# Tuning an antibody against a TIGR04076 family protein

A lone tyrosine is the only aromatic residue at this site, where strands and loops mix hydrophobic side chains with charged ones. It belongs to our target, a TIGR04076 family protein from the TACK group.

Target sequence: MYKVKATVVKMEGKCPYHKKGDYIEVEDDLLTIPDGKKVCIWSLSSLLPFLSAVQRKHDEPSDWLSDVDYIQCPDSSVEVLWEIKKTPV

Starting antibody Fv: VH: QVQLVQSGAEVKKPGSSVKVSCKASGGTSRYYTISWVRQAPGQGLEWMGGIDSRYGKINYAQKFQGRVTITADESTSTAYMELSSLRSEDTAVYYCARTYFNPSDGAFWGQGTLVTVSS VL: DIVMTQSPDSLAVSLGERATINCKSSQSEDDADYYDMDIAWYQQKPGQPPKLLIYWDDHRLSGVPDRFSGSGSGTDFTLTISSLQAEDVAVYYCQQEYDDYYTFGQGTKVEIK

Folding the sequences together gives this model.
């Protein structure tokens, strides 16, 4: 099992909600957002399909879930890019 | 730990070209950029251009557009910078640097390659 | 092209005192408010390649002493060394990233007074 951290690492234009360095974490199927912070629902919609799945170890050589390093917000006007990092727990 | 090793010093005549290599060892599978930065004697740092590892996108500083060519060979983990039509003003130390989209992963610089342009 | 202008060009500071280096981008204030600016600070000692200290304006890289801090917004940015040490004698560069293009300031030499 992994603790998963998603961090904003790149964007085009000015996002009204996020800046580089903003992050969220998932551990034990629980989403944690730093105190007093919020997450844009559009970015979250792109992250959710992957966050639970990438907590788990994927041992098959062709499993594309082991290669998910970046997820982009669907708002093409700002193109917020989230980096996925996993640490063993 | 990422280590970048550059090719050795070169002495060139005006009007010729130089090609500097930058070989990486170590590091992660995370996408990165290789930048080329030069520093003339007693002068500051000057970004020349870079190539990203994800799509091979190349960007050149306007000053060097048309004279610099940046390439990479993934199979040997080696990036290259070629500067043509050399002039005495191009005498400098040339650095390669590897940076990540998340800079907390570090920034790694080669040892530098002295290129001397003289008659 | 964007020009990064540092001030001062050189700075002499007594051991244990505060050193402050300013960096200004030539990008318009309207564009700086609209586009995400990405300022980094580098330290370079003679005969060595540059070393990253600060990224994303104010984030300190792991292993960099906490006496180094970055601040600023818009087009005006600052590197502060809260208590100068002998090993901090170096040239310091700000660097702006914009749309995958990079520009360095001209550098600021920091010396012991």
């Amino acid at each position: 099992m992994y603790k998963v951290k998603a961090t904003v690492v790149k964007m085009e234009g000015k996002c009204p909600y996020h800046k580089k360095g903003d992050y969220i974490e998932v551990e034990d199927d629980l989403l944690t957002i730093p105190d007093g912070k919020k997450v844009c629902i559009w970015s979250l919609s792109s992250l959710l399909p992957f966050l639970s799945a990438v907590q788990r170890k994927h041992d098959e050589p062709s499993d594309w879930l082991s290669d998910v390093d970046y997820i982009q917000c669907p708002d093409s006007s700002v193109e917020v890019l989230w980096e996925i990092k996993k640490t063993p727990v | 730990q990422v280590q970048l090793v550059q090719s050795g010093a070169e002495v060139k005549k005006p009007g010729s070209s130089v090609k500097v290599s930058c070989k990486a060892s170590g590091g992660t599978s995370r996408y990165y950029t290789i930048s080329w930065v030069r520093q003339a004697p007693g002068q500051g740092l000057e970004w020349m251009g870079g190539i990203d590892s994800r799509y091979g996108k190349i960007n050149y500083a306007q000053k060097f557009q048309g004279r610099v060519t940046i390439t990479a060979d993934e199979s040997t983990s080696t990036a290259y910078m070629e500067l043509s039509s050399l002039r005495s003003e191009d005498t400098a130390v040339y650095y390669c640097a590897r940076t990540y989209f998340n800079p907390s992963d570090g920034a790694f610089w080669g040892q530098g390659t002295l290129v001397t342009v003289s008659s | 092209d964007i020009v990064m202008t540092q001030s001062p060009d050189s700075l002499a500071v007594s051991l244990g005192e505060r050193a402050t280096i300013n960096c200004k981008s030539s990008q318009s204030e309207d564009d700086a408010d609209y586009y995400d600016m990405d300022i980094a600070w580098y330290q370079q000692k003679p005969g060595q390649p540059p070393k990253l200290l600060i990224y994303w304006d104010d984030h300190r890289l792991s292993g960099v002493p906490d006496r180094f801090s970055g601040s600023g917004s818009g087009t005006d940015f600052t590197l502060t060394i809260s208590s100068l040490q002998a090993e901090d004698v170096a040239v310091y560069y700000c660097q702006q990233e914009y749309d995958d293009y990079y520009t360095f300031g001209q550098g600021t030499k920091v010396e012991i007074k």

Every structure here is predicted, and every verdict on binding is computed from those structures rather than measured. Each step alters the best design so far, called the reference. Numbering runs sequentially along each chain.

## Heavy-chain R54Y and light-chain Y34L

Heavy-chain Arg54 in CDR-H2 grazes target Leu81, while light-chain Tyr34 in CDR-L1 brushes target Gly13 and Lys14. Do these changes improve or worsen predicted binding?

They improve it, making this the reference. Tyr54 rests against target Leu81, and Leu34 has no lasting contact. A ring plausibly suits that hydrophobic spot, though either change could be responsible.

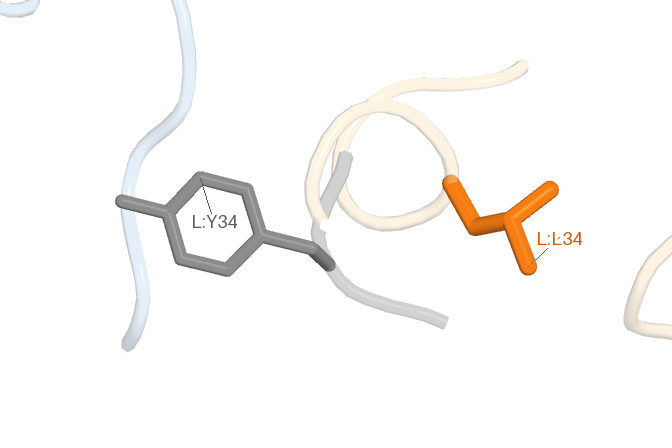
Light-chain Y34L, old binder overlaid on the new pose, with the old side chain gray, the new orange, and no target residue (otherwise blue) near enough to draw. Only one of the repeated predictions is pictured each time, with dashes for its possible hydrogen bonds; the text goes by what most predictions agree on, which may be fewer bonds.

## Heavy-chain F101W and N102L, light-chain E97K

In CDR-H3, heavy-chain Phe101 covers target Val9, Lys10 and Leu81, while Asn102 touches target Val9 and hydrogen-bonds to Glu83. Light-chain Glu97 in CDR-L3 salt-bridges target Lys20. How does the variant compare with the reference?

It is predicted to bind far worse and is dropped. Trp101 shifts to target Lys10 and Tyr70, Leu102 loses the hydrogen bond, and Lys97 faces target Lys10 and Lys20. Lost polar pairing and charge repulsion may both contribute.

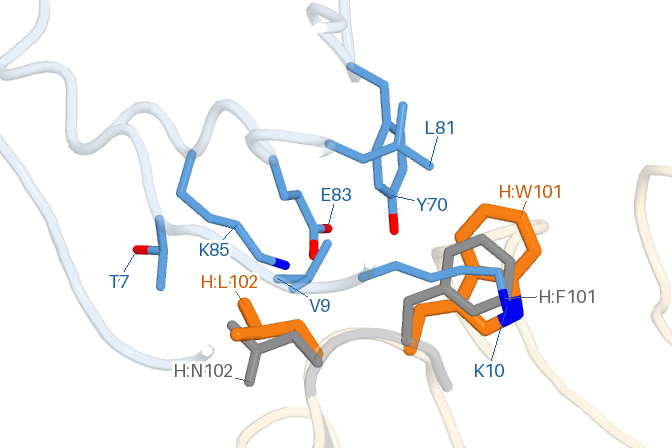
Heavy-chain N102L and F101W, with target Val9, Lys10, Tyr70, Leu81 and Glu83.

## Heavy-chain Y54S and N102L

Heavy-chain Tyr54 leans on target Leu81, and Asn102 bonds to target Glu83. Is the result a stronger binder, a weaker one, or no different?

Much weaker, by prediction, so the reference stays. Ser54 loses steady contact, while Leu102 touches target Val9, Glu83 and Lys85. Serine is probably too short, and leucine's side chain cannot donate a hydrogen bond.

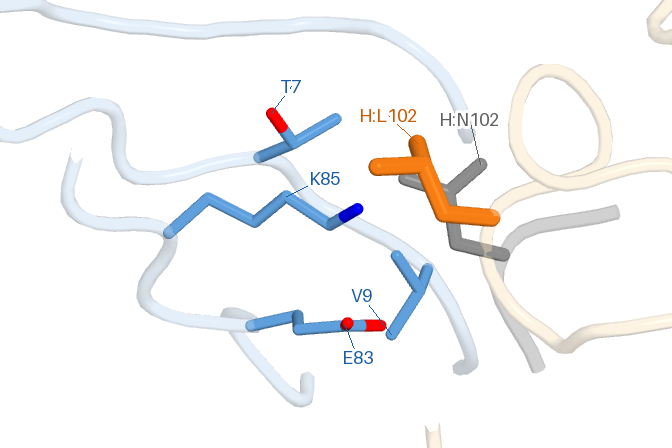
Heavy-chain N102L beside target Thr7, Val9, Glu83 and Lys85.

## Heavy-chain S29F and K57R, light-chain E97R

Heavy-chain Ser29 in CDR-H1 skims target Tyr70. Heavy-chain Lys57 and light-chain Glu97 form salt bridges with target Glu12 and Lys20, respectively. Is predicted binding diminished?

No, it is enhanced, and all three changes carry forward. Arg57 bridges target Glu12 and Glu79, Phe29 grazes target Asp69, and heavy-chain Arg30 engages target Glu83 and Ile84. These gains may outweigh placing Arg97 against the target's like-charged Lys20.

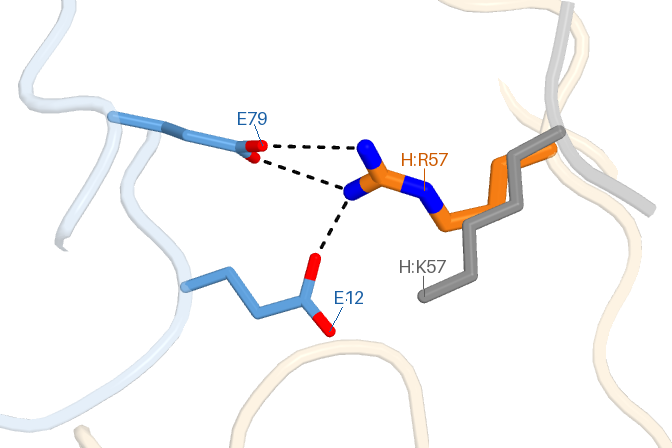
Heavy-chain K57R with target Glu12 and Glu79.

## Heavy-chain Y55K, light-chain D38T and D99N

Heavy-chain Tyr55 contacts target Lys10 and Glu79 and hydrogen-bonds to Gln72. Light-chain Asp38 brushes target Lys20, while Asp99 bonds to the target's Gly13 backbone near Glu12. Do the changes impair binding?

No, predicted binding is about the same, and the reference stands. Lys55 pairs with target Glu79, Thr38 meets target Lys20, and Asn99 disengages. Heavy-chain Arg57 loses its own bridge to Glu79, so gains and losses may cancel.

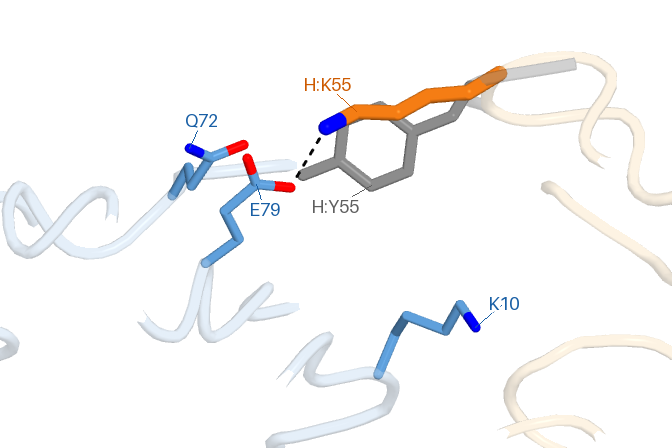
Heavy-chain Y55K with target Lys10, Gln72 and Glu79.

## Light-chain D36S and D100E

Light-chain Asp36 lies against target Met11, and Asp100 bridges target Lys10 near Glu12. Does this pair of changes improve or worsen binding?

It sharply worsens predicted binding and is discarded. No reliable pose emerges, so contacts cannot explain why, although D100E preserves the charge.

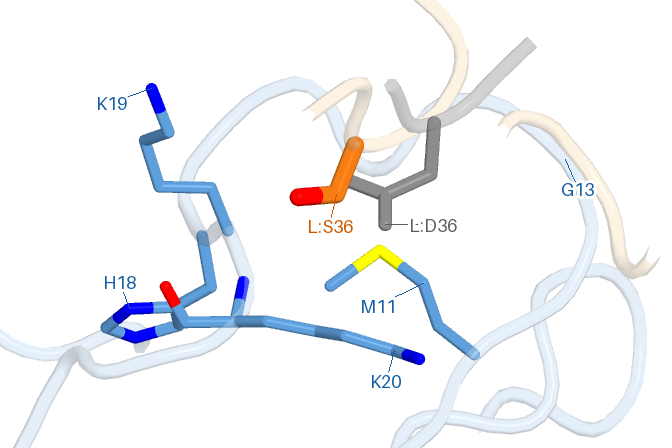
Light-chain D36S overlaid on the earlier pose, near target Met11, Gly13 and Lys20.

## Heavy-chain R30N and N102R, light-chain D36Y

Heavy-chain Arg30 bridges target Glu83, touches Lys85 and bonds to the Ile84 backbone. Heavy-chain Asn102 also bonds to Glu83, and light-chain Asp36 meets target Met11. How does binding compare after these changes?

It is predicted to be far worse, so the reference holds. The antibody cannot be placed with confidence, but disturbing the partners of target Glu83 is a possible cause.

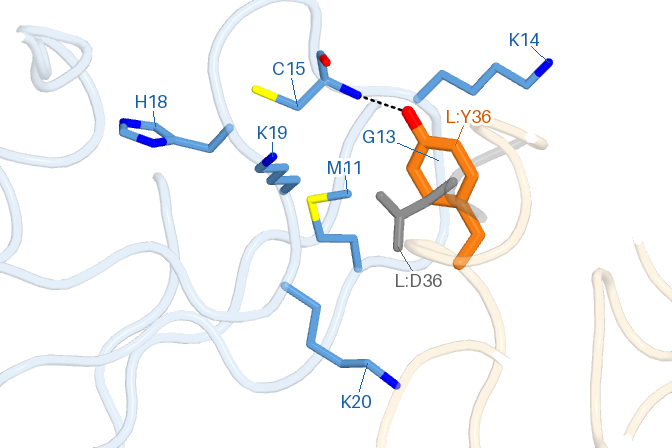
Light-chain D36Y with target Met11, Lys14 and Cys15.

## Heavy-chain Y54I and F101K, light-chain D33W

Heavy-chain Tyr54 and Phe101 share target Leu81, with Phe101 also covering target Val9 and Lys10. Light-chain Asp33 just reaches target Lys14. Stronger, weaker or unchanged?

Far weaker in the prediction, and nothing is kept. The pose is uncertain, though lysine would seem ill suited to a hydrophobic patch beside target Lys10.

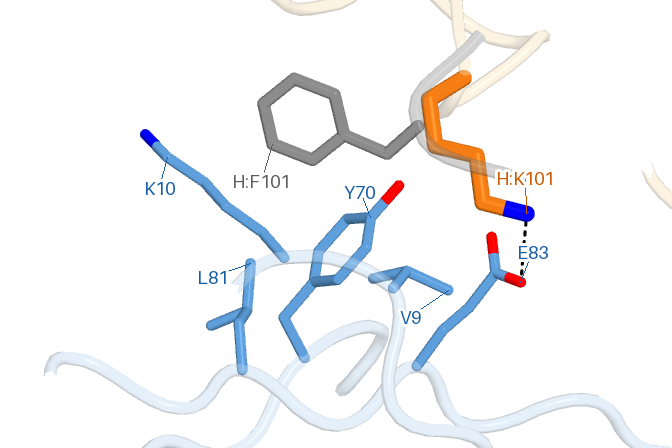
Heavy-chain F101K with target Val9, Lys10, Tyr70 and Leu81.

## Heavy-chain Y54G and N102K, light-chain L34D

Heavy-chain Tyr54 sits on target Leu81, and Asn102 bonds to target Glu83. Light-chain Leu34 now shares a backbone hydrogen bond with target Lys14. Is binding diminished in this variant?

Yes, predicted binding falls steeply, and the reference remains. Without a trustworthy pose, blaming the missing ring or amide is only a guess.

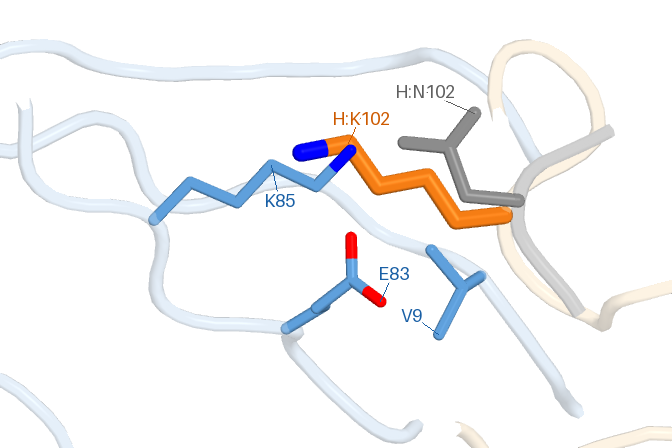
Heavy-chain N102K overlaid on the earlier pose, with target Val9, Glu83 and Lys85.

## Heavy-chain R30Y, light-chain A32E and D36Y

Heavy-chain Arg30 engages target Glu83, Ile84 and Lys85. Light-chain Ala32 skims target Lys14, and Asp36 touches target Met11. Do these changes impair binding?

Yes, modelled binding is impaired, and they are set aside. Tyr30 keeps only target Lys85, and Glu32 finds no steady partner. Tyr36 adds target Lys14 and Cys15, bonding to the latter's backbone, but perhaps this cannot repay the loss of Arg30's polar contacts.

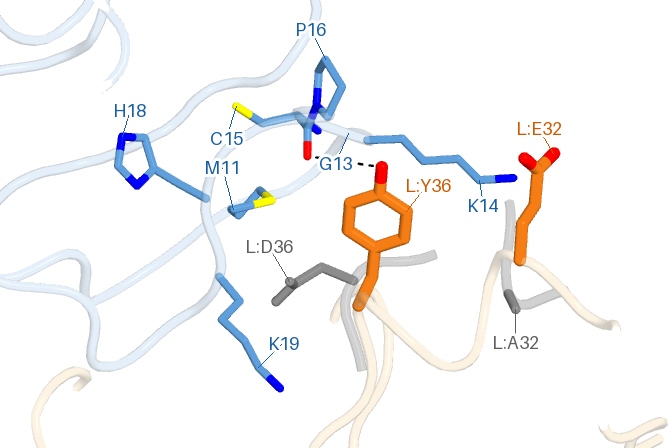
Light-chain D36Y and A32E with target Met11, Lys14 and Cys15.

## Heavy-chain Y55K, light-chain R97E and D99N

Heavy-chain Tyr55 contacts target Lys10, Gln72 and Glu79. Light-chain Arg97 lies against target Lys20, and Asp99 against target Glu12 and Gly13. Does this combination improve or worsen predicted binding?

It improves it and becomes the reference. Lys55 bridges target Glu12 and Glu79, Glu97 regains its bridge to target Lys20, and Asn99 merely brushes target Gly13. Better charge matching is the likely reason. Y55K and D99N looked neutral alongside D38T, which points toward R97E without isolating it.

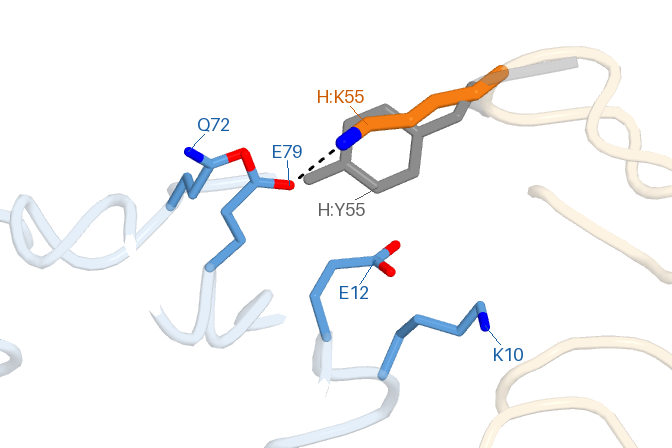
Heavy-chain Y55K with target Lys10, Glu12, Gln72 and Glu79.

## Heavy-chain R30Y, K55R and F101W

Heavy-chain Arg30 pairs with target Glu83, Lys55 pairs with target Glu12 and Glu79, and Phe101 covers target Val9, Lys10 and Leu81. How does the variant measure up to the reference?

It is expected to bind far worse and is dropped. No dependable pose shows why, though R30Y and F101W each appeared in an earlier setback.

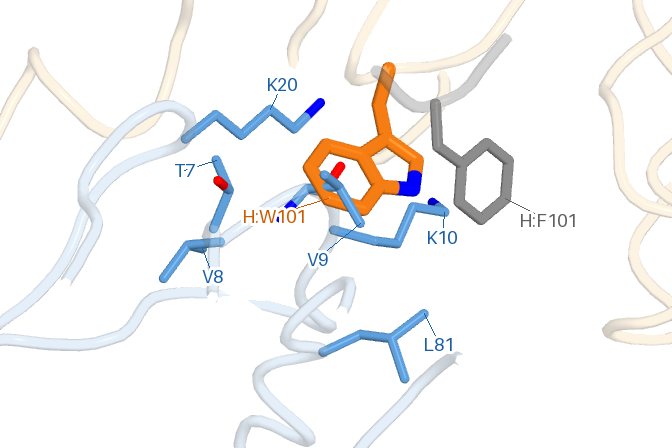
Heavy-chain F101W overlaid on the earlier pose, with target Val9, Lys10 and Leu81.

## Heavy-chain F101Q and light-chain N99M

Heavy-chain Phe101 spans target Val9, Lys10 and Leu81, whereas light-chain Asn99 hardly reaches target Gly13. Which bin fits: stronger, weaker or no change?

Weaker, as computed, so neither change stays. Gln101 retains only target Val9, while Met99 settles against target Glu12 and Gly13. Losing the ring's broad hydrophobic face probably costs more than methionine adds.

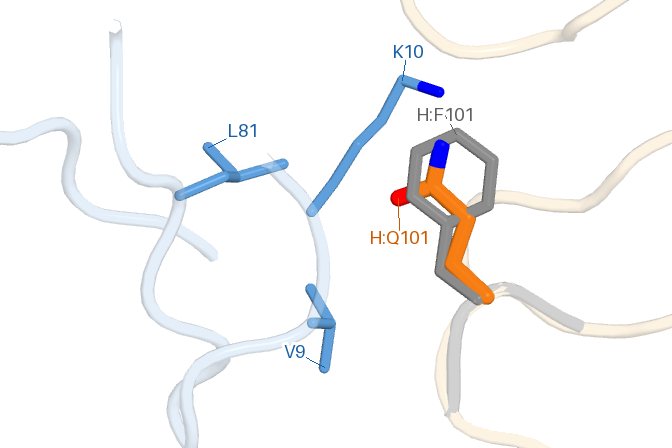
Heavy-chain F101Q with target Val9, Lys10 and Leu81.

## Heavy-chain N102M, light-chain A32F and W56E

Heavy-chain Asn102 bonds to target Glu83, and the light-chain Ala32 backbone to target Lys14. Light-chain Trp56 in CDR-L2 lies across target Thr7, Val9, Lys20 and Gly21. Is binding diminished?

Yes, greatly, according to the prediction, and the reference is retained. The pose is unresolved, but glutamate seems a poor substitute for tryptophan's wide packing surface.

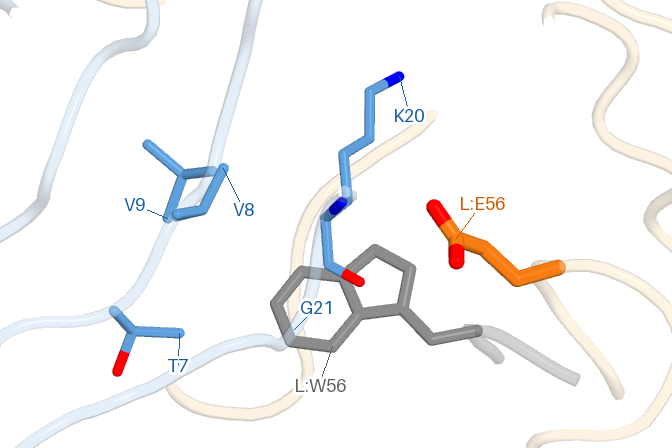
Light-chain W56E with target Thr7, Val9, Lys20 and Gly21.

## Heavy-chain R57K and N102I, light-chain D100G

Heavy-chain Arg57 bridges target Glu12, Asn102 bonds to target Glu83, and light-chain Asp100 bridges target Lys10. Does replacing them impair binding?

Yes, predicted binding suffers badly, and the variant is discarded. Lys57 keeps its bridge, Ile102 touches target Val9, Glu83 and Lys85 without hydrogen bonding, and Gly100 loses contact. The missing polar links are plausible causes.

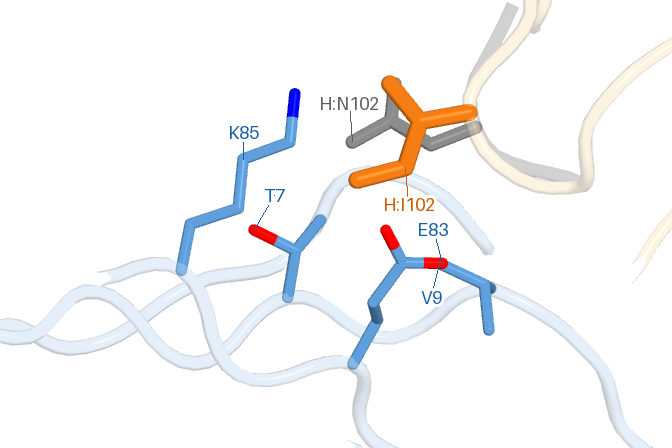
Heavy-chain N102I with target Thr7, Val9, Glu83 and Lys85.

## Heavy-chain F29M, Y31N and R57W

Heavy-chain Phe29 now rests on target Asp69. Tyr31 contacts target Tyr70 and Leu81, with a backbone hydrogen bond to the former, and Arg57 bridges target Glu12. Do the changes improve or worsen predicted binding?

They worsen it greatly and are not kept. Met29 and Trp57 have no stable partners, and Asn31 touches only target Tyr70. Reduced aromatic packing and lost salt bridges, including heavy-chain Arg30's, probably add up.

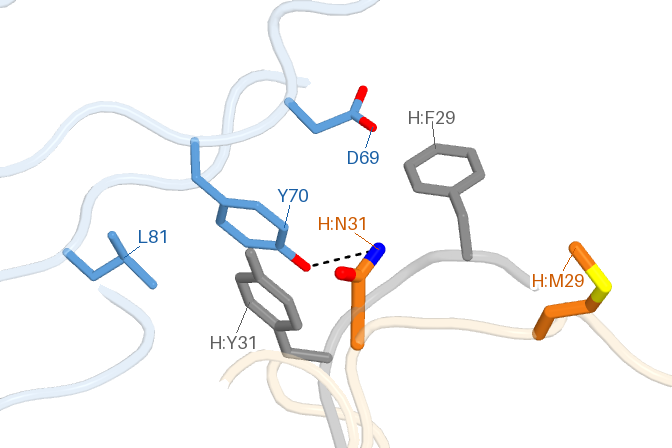
Heavy-chain Y31N and F29M with target Asp69, Tyr70 and Leu81.

## The final design

The best design comes from the eleventh step and is predicted to bind far better than the start, with a confidently modelled interface. It carries heavy-chain S29F, R54Y, Y55K and K57R, plus light-chain Y34L and D99N.

Final sequence: VH: QVQLVQSGAEVKKPGSSVKVSCKASGGTFRYYTISWVRQAPGQGLEWMGGIDSYKGRINYAQKFQGRVTITADESTSTAYMELSSLRSEDTAVYYCARTYFNPSDGAFWGQGTLVTVSS VL: DIVMTQSPDSLAVSLGERATINCKSSQSEDDADLYDMDIAWYQQKPGQPPKLLIYWDDHRLSGVPDRFSGSGSGTDFTLTISSLQAEDVAVYYCQQEYNDYYTFGQGTKVEIK

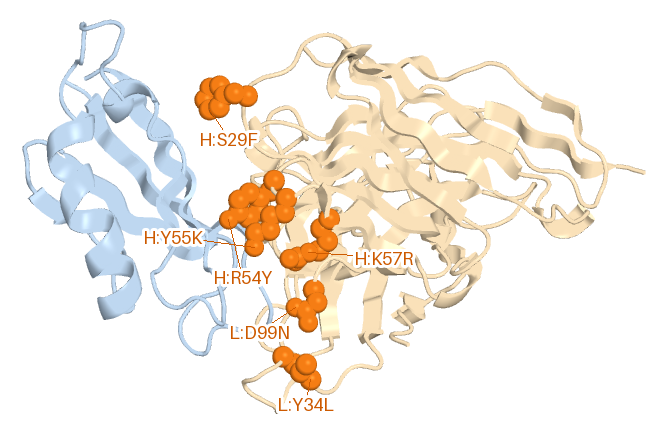
The final complex, target pale blue and binder pale orange, with side chains that differ from the start as orange spheres.

## What this target wants

The predictions favor aromatic side chains over target Val9, Tyr70 and Leu81, supplied by heavy-chain Tyr31, Tyr54 and Phe101 and light-chain Trp56. Beside them, they favor a small hydrogen-bonding amide, heavy-chain Asn102, facing target Glu83.

Around that core, they favor matched charges: positive heavy-chain Arg30 for target Glu83, heavy-chain Lys55 and Arg57 for the target's Glu12 and Glu79 patch, and acidic light-chain Glu97 and Asp100 for target Lys20 and Lys10.

Because changes always come in groups, advice on single positions remains inference. Still, every variant replacing heavy-chain Arg30, Tyr54, Phe101 or Asn102, or light-chain Asp36 or Asp100, has weaker predicted binding. The results argue against swapping Phe101 for something larger or more polar, and against trading the polar partners of target Glu83 for hydrophobic bulk.